# A helical minibinder against the resolvase RusA

The starting design is a 65-residue minibinder with four helices, lying against a helix and nearby loops of RusA, a prophage-encoded bacterial endonuclease that resolves Holliday junctions.

Target sequence: MNEVKIIIFDIPPSNNKYMGNSHSFHEYRVEKQKWEWLVRSAIKKRPNRPFKKAEVIIEYFFGDRKRRDPDNYSGKFLLDGLTKCGILEDDSFENIQLNLKGNYDKKNPRTEITVKEVN

Starting binder: QLSLYYNFDYNRKNLKVLAEFVKEVLEDYDKKGEKSLYMKFFKSQGISVEDLRELFDYFEKLLSQ

Backbone model:
């Protein structure tokens, strides 16, 4: 198996949500656990071993047309979840190439992730 | 703690996926017992098989509404 595709019917919060002093580390850790749970539950097929090298494509389908900057939707929770679930060996620059895409779908907001093993 | 899993604001589509996942975990445990990798994950978070059965029943109840 050299490709994993998952769909999560939610969109992670902007990285900006956890910048500054308005949120506790507890709130951040709870959100991280939520997203690990969502990633784990959405995996249909698992590779026999984690991908050592991979292209990770994350496509967000937002439910509105508000302005969003890609660097606020870097997929931090998603990448951590993919690593902890055994899809990725690690999510460092040595392991992955990250491709972020933004789209609009009012009726079906979601996050689509494709992980392709590379040599 | 299981209370974290009850306190998330799940939309209905994700709730269906989560219910199917928990069902698959319980079925895998029925087949493999302590060799189930999914069950090992939940145990590492302090969540028992009985906790997962209760969570599954809760999800099914919400989905039936």
């Amino acid at each position: 198996m050299n490709e994993v595709k998952i769909i999560i019917f939610d969109i992670p919060p902007s990285n900006n949500k956890y910048m500054g002093n308005s949120h506790s580390f507890h709130e951040y850790r709870v959100e991280k656990q939520k997203w690990e749970w969502l990633v784990r539950s959405a995996i249909k097929k698992r590779p026999n071993r984690p991908f050592k090298k991979a292209e990770v494509i994350i496509e967000y389908f937002f439910g509105d047309r508000k302005r969003r900057d890609p660097d606020n939707y870097s997929g931090k929770f998603l990448l951590d979840g993919l690593t902890k679930c055994g899809i990725l060996e690690d999510d460092s620059f040595e392991n992955i190439q990250l491709n972020l895409k933004g789209n609009y779908d009012k009726k079906n907001p979601r996050t689509e992730i494709t992980v392709k093993e590379v040599n | 703690q299981l209370s974290l899993y009850y306190n998330f604001d799940y939309n209905r589509k994700n709730l269906k996926v989560l219910a199917e996942f928990v069902k698959e975990v319980l079925e895998d445990y029925d087949k493999k017992g302590e060799k189930s990798l999914y069950m090992k994950f939940f145990k590492s978070q302090g969540i028992s098989v009985e906790d997962l059965r209760e969570l599954f029943d809760y999800f099914e109840k919400l989905l039936s509404q």

The interface centres on target W37, which is surrounded by binder Y5, F8, Y10, L18, F21, V22, F42, L55 and F59. To one side, binder N11 and N14 hydrogen-bond to the backbone of target F9. However plausible they look, all structures and binding effects here are computed, not measured. Each step makes one or two replacements in the incumbent, the best design so far.

## Around target W37 and R40

The first step is L18F, in binder helix 2, where the leucine rests against target W37 and L38. In this variant, the predicted interaction is weakened. The complex cannot be modelled reliably, so there are no new contacts to read, but the ring may be too bulky for the site.

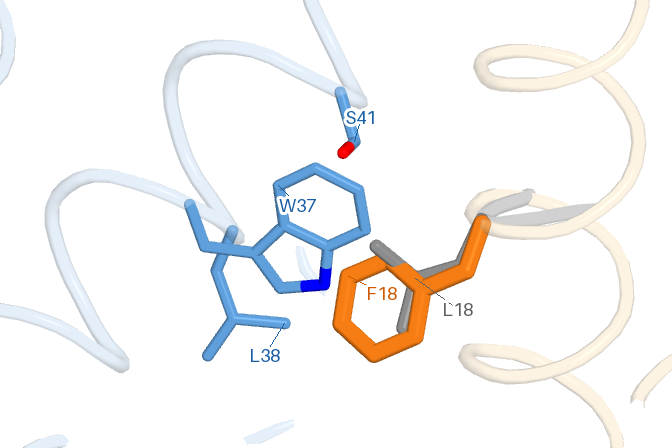
L18F beside target W37, L38 and S41, with the old side chain gray, the new one orange and target residues blue. Each close-up shows one of several predicted models, with close polar atoms joined by dashes; the description keeps to bonds found in a majority of the models.

F41E replaces a helix 3 phenylalanine that lies against target R40. Computed binding is tighter. The glutamate forms salt bridges with target R40 and R46, and a carboxylate probably suits this basic patch better than a neutral ring. Elsewhere, binder F8 picks up target Q33 and binder L18 leaves target L38. F41E is carried forward.

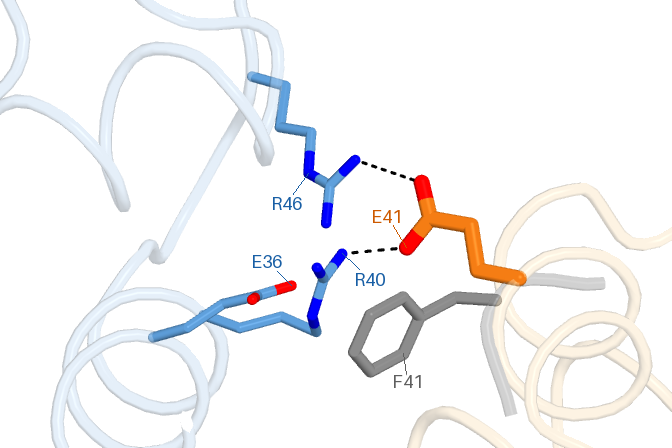
F41E with target E36, R40 and R46.

Next is F8M, in the loop after binder helix 1, where the ring spans target V30, Q33, K34 and W37. The predicted effect on binding is unfavorable. Methionine reaches only Q33 and K34, and binder Y10 loses its hydrogen bond to target W37, although binder L18 regains target L38. The ring may help hold this version of the loop in place.

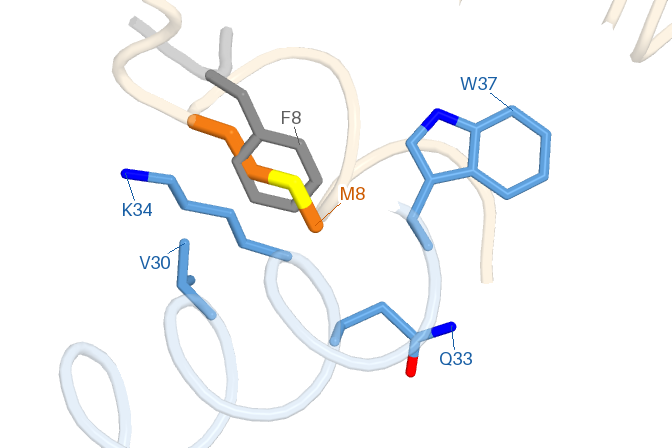
F8M with target V30, Q33, K34 and W37.

## Helix 2 and the target's F9 loop

N14F replaces the asparagine that hydrogen-bonds to the backbone of target F9 and touches F9 and L38. In this binder, it sharply reduces predicted binding, and no dependable arrangement emerges. Phenylalanine cannot supply the amide's hydrogen bond and probably crowds the site too.

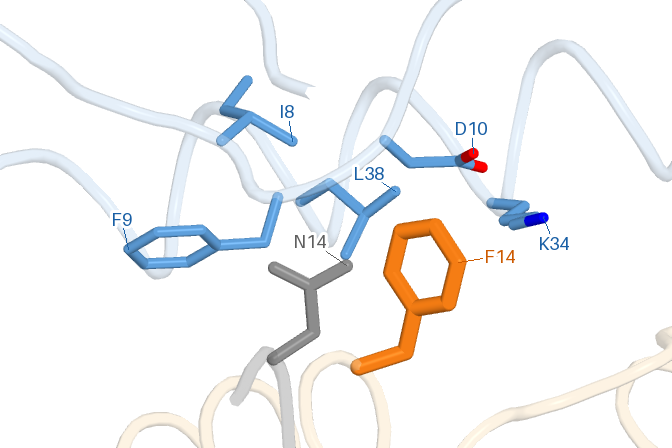
N14F among target I8, F9, D10, K34 and L38.

K13E reverses the charge of the neighbouring lysine, which leans on target F9 and hydrogen-bonds to target N108. In the K13E variant, the modelled interaction is weakened. Glutamate still touches F9, but the N108 bond goes, as does the contact between binder V17 and target S41. Losing a hydrogen-bond donor is a likely cause.

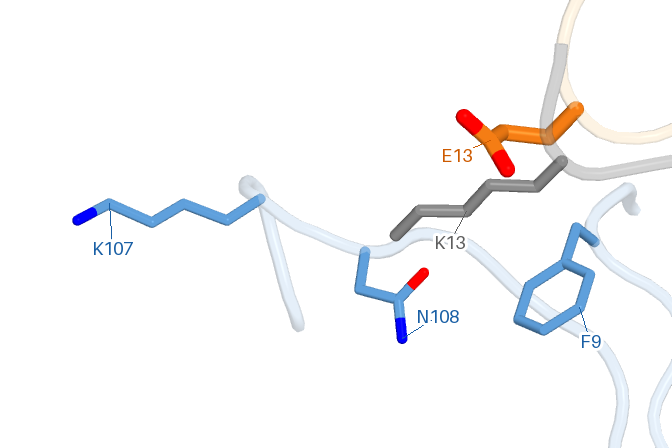
K13E with target F9, K107 and N108.

N14Y returns to the asparagine bonded to the target F9 backbone, this time with a ring bearing a hydroxyl. Computed binding is far weaker, and the binder's placement is uncertain. Tyrosine can donate a hydrogen bond, but presumably from too far out to stand in for the short amide.

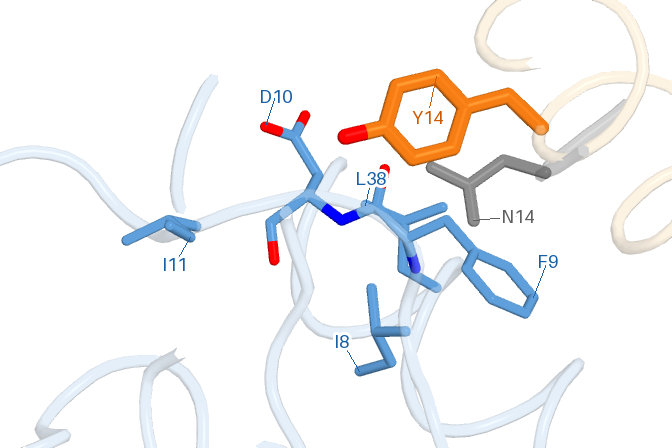
N14Y laid onto the earlier design's pose, with target I8, F9, D10, I11 and L38.

## Along the target helix

L18E puts a charge in place of the leucine, which in the incumbent touches target W37 and S41. The prediction for binding is strongly unfavorable. No trustworthy complex results, though burying a carboxylate beside a tryptophan, without a countercharge, would likely be costly.

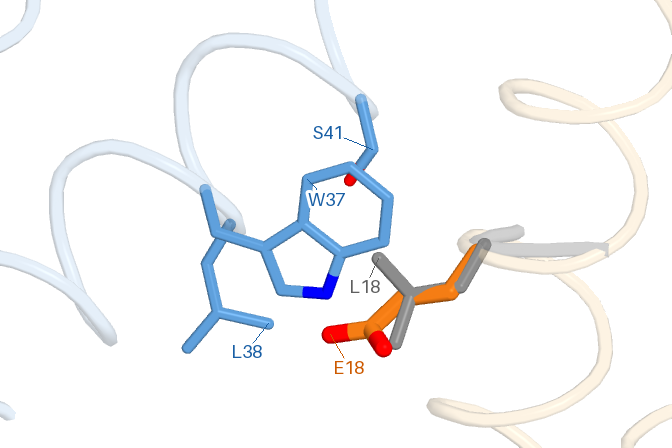
L18E superimposed on the earlier pose, with target W37, L38 and S41.

The next step pairs L4F with F8M. Binder L4 touches target V30 and Q33, while binder F8 covers those residues plus K34 and W37. Together, the replacements leave predicted binding about the same, and the incumbent stays. Binder F4 keeps the leucine's contacts and adds target K34, M8 lies on target K34 and W37, and the binder's Y10 hydrogen bond survives. Since F8M alone is unfavorable, the new ring appears to compensate for the one removed.

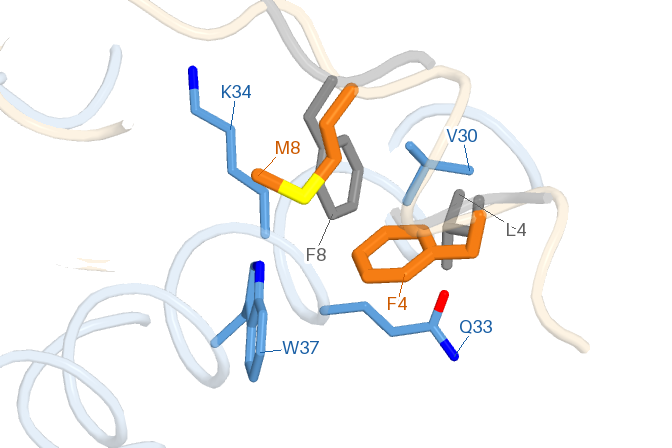
L4F and F8M with target V30, Q33, K34 and W37.

L18W brings the largest side chain to the leucine's place against target W37 and S41. In this variant, the predicted interaction is greatly weakened, with no well-defined binding mode. Taken with phenylalanine and glutamate, this suggests that the site needs modest size as well as nonpolar character.

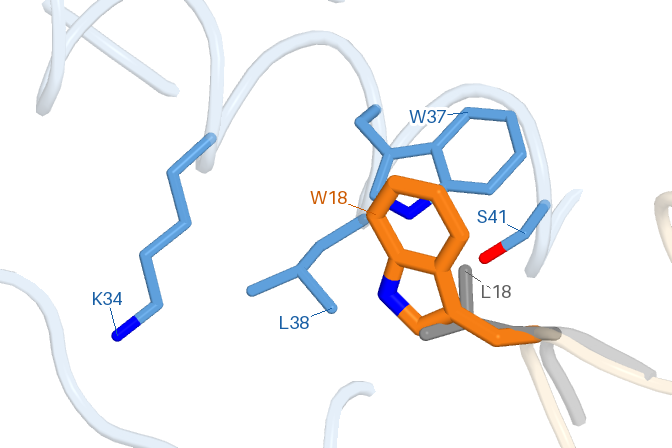
L18W overlaid on the earlier pose, with target K34, W37, L38 and S41.

F8M now comes with Y38I. Binder F8 spans the target from V30 to W37, whereas Y38, in binder helix 3, has no persistent partner on the target. Computed binding is weaker. I38 finds no steady partner either, M8 touches only target Q33 and K34, and binder Y10 again loses its hydrogen bond. This resembles F8M alone, so isoleucine seems to offer no rescue.

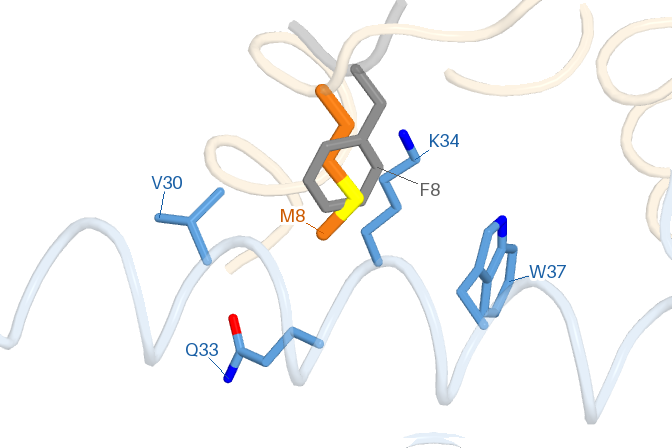
F8M against target V30, Q33, K34 and W37.

F8G and Y10W change the binder loop together, removing the F8 side chain from that same stretch and replacing the tyrosine that touches and hydrogen-bonds to target W37. The predicted effect on binding is favorable. G8 only grazes target V30, while W10 settles on target K34 and L38. Binder F42 gains target R40, binder E41 loses its salt bridge to that arginine, and binder V22 leaves target W37. Glycine may give the loop the room and flexibility to seat the indole, making a ring at position 8 unnecessary, but neither replacement is tested alone. Both join F41E in the incumbent.

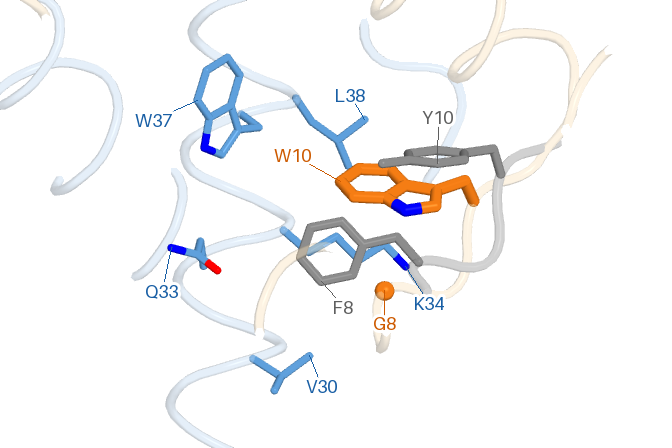
F8G and Y10W with target V30, Q33, K34, W37 and L38.

Y5L replaces a helix 1 tyrosine that touches target Q33 and W37 and makes a backbone hydrogen bond to Q33. In this binder, Y5L greatly boosts predicted binding. Leucine keeps those contacts, and its neighbours close in: binder Q1 gains a backbone hydrogen bond to target Q33, L2 meets target W37, and L4 meets target V30. The smaller side chain probably lets the whole helix sit closer. Y5L is carried forward.

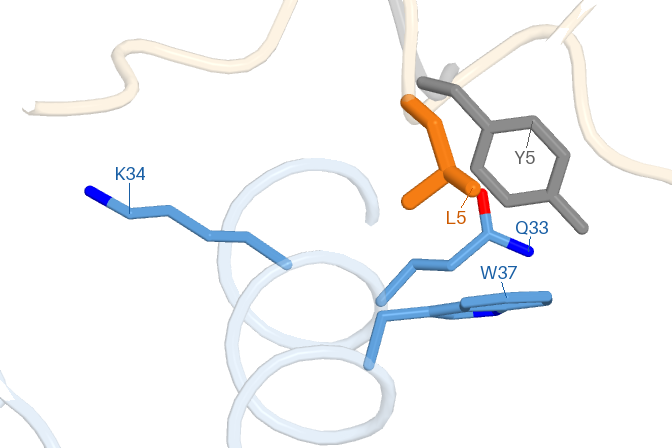
Y5L with target Q33, K34 and W37.

## The rim at target R46 and V30

Y38K replaces a binder tyrosine that by now lies against target R46 and hydrogen-bonds to it. In the Y38K variant, the predicted interaction is much weakened, and the binder cannot be placed with assurance. Lysine removes the ring and brings a positive charge toward the arginine, so lost packing and repulsion may both contribute.

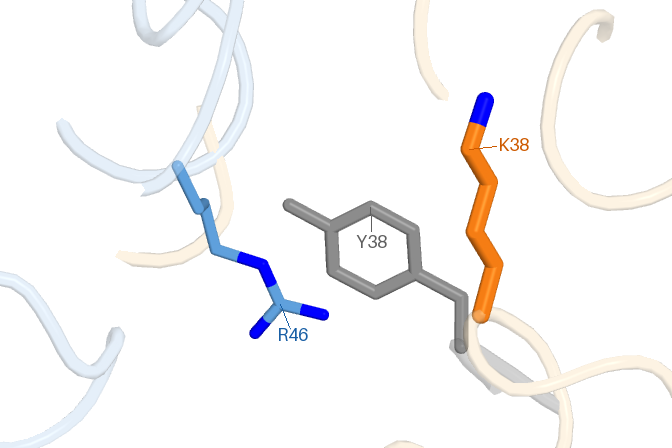
Y38K laid onto the earlier pose, beside target R46.

N7G removes a helix 1 side chain that touches target V30. Computed binding is essentially unaltered. Glycine makes no lasting contact, which suggests that the asparagine's contribution is small. The incumbent keeps N7.

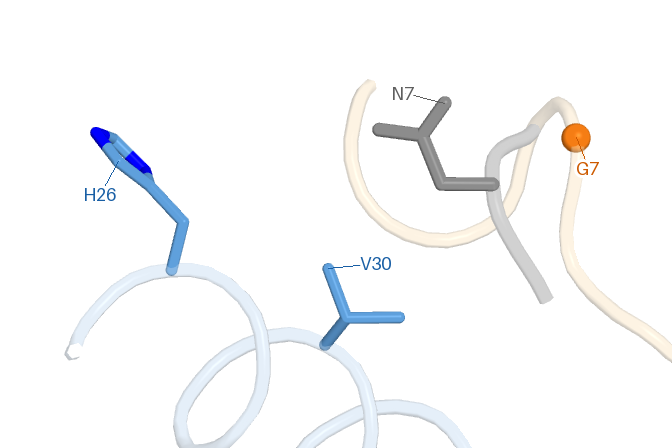
N7G with target H26 and V30.

L4H replaces the leucine now lying across target R29, V30 and Q33. The predicted effect on binding is neutral. Histidine covers the same residues and adds a backbone hydrogen bond to Q33, while binder N7 slips off target V30. This edge is perhaps exposed enough to accept a polar ring. The incumbent is unchanged.

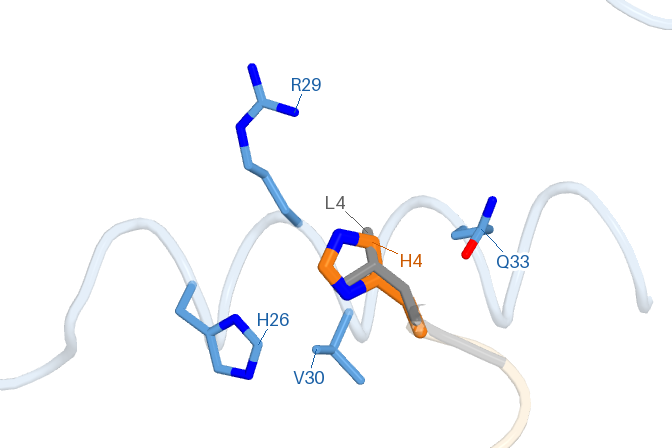
L4H with target H26, R29, V30 and Q33.

## The core and its flanks

L18F is now tried in the current incumbent, where the leucine touches target W37 and S41. Here it markedly reduces predicted binding. The ring keeps W37 but loses S41. Binder V17, E41 and Q45 gain contacts with target F9, R40 and W37 respectively, while binder Q1, L2 and L4 lose theirs with target Q33, W37 and R29. The extra bulk seems to shift the binder at the expense of helix 1.

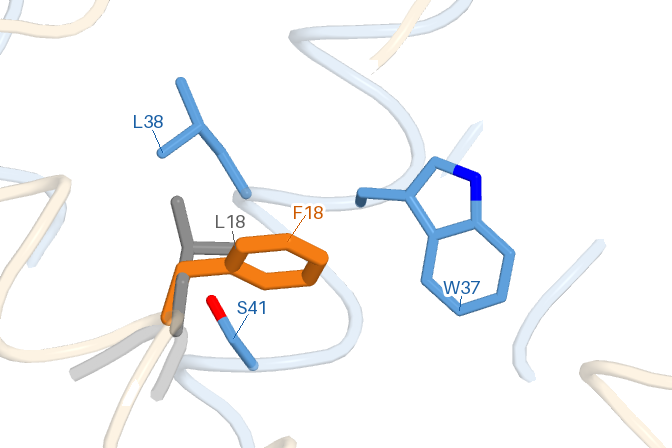
L18F with target W37, L38 and S41.

N11T replaces the loop asparagine that hydrogen-bonds to the backbone of target F9. In this variant, the modelled interaction is weakened. Threonine holds no stable contact, binder N14 abandons F9 for a hydrogen bond to target D10, and binder L18 leaves target S41. The shorter, branched side chain probably cannot reach the backbone, and the two asparagines appear to work as a pair.

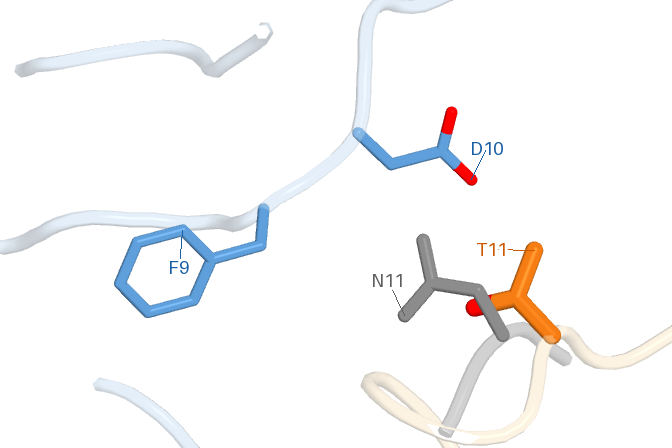
N11T with target F9 and D10.

L4I and L5R change adjacent helix 1 leucines. Binder L4 covers target R29, V30 and Q33, while L5 touches target Q33 and W37 and makes a backbone hydrogen bond to Q33. Computed binding is far weaker. I4 moves onto target W37, R5 has no consistent partner, and binder Q1, L2 and N7 lose their contacts. Arginine may displace the helix by avoiding a largely nonpolar site, but the effects of the two replacements cannot be separated.

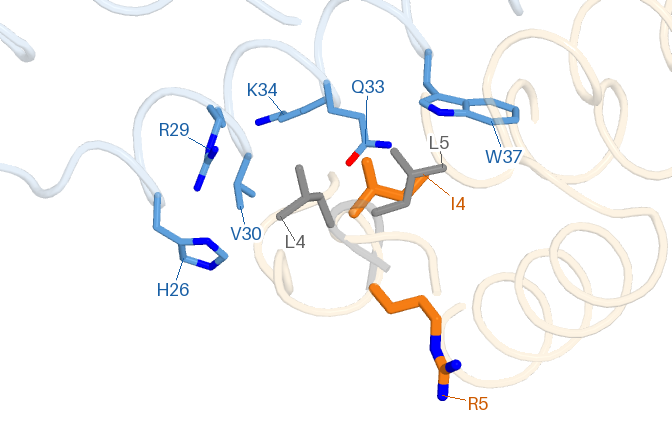
L4I and L5R with target H26, R29, V30, Q33, K34 and W37.

## The whole interface

The best design carries Y5L, F8G, Y10W and F41E. It is predicted to bind far better than the start, and its interface is modelled with confidence.

Final binder: QLSLLYNGDWNRKNLKVLAEFVKEVLEDYDKKGEKSLYMKEFKSQGISVEDLRELFDYFEKLLSQ

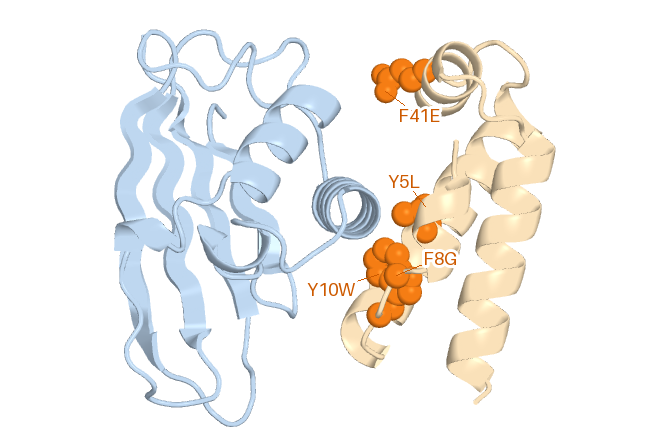
The final complex, with the target pale blue, the binder pale orange and side chains that differ from the start as orange spheres.

The predictions favor a close nonpolar fit around target W37, supplied by binder L2, L5, L18, F21, F42 and L55. Of these, only positions 5 and 18 are varied, and both do best with leucine. Tyrosine at 5 is much poorer, as is arginine alongside L4I, and rings or a negative charge at 18 are best avoided.

At the target's F9 loop, the models prefer asparagines at binder positions 11 and 14 to hydrogen-bond to the backbone, and lysine over glutamate at 13 to reach target N108. Aromatic residues at 14 are especially costly. Over target K34 and L38, they favor binder W10 paired with G8.

Near target R40 and R46, the predictions favor glutamate at binder position 41 and tyrosine at 38, and argue against lysine at 38. Binder positions 4 and 7, on the rim by target V30, look the most forgiving, with histidine at 4 or glycine at 7 expected to leave binding about the same.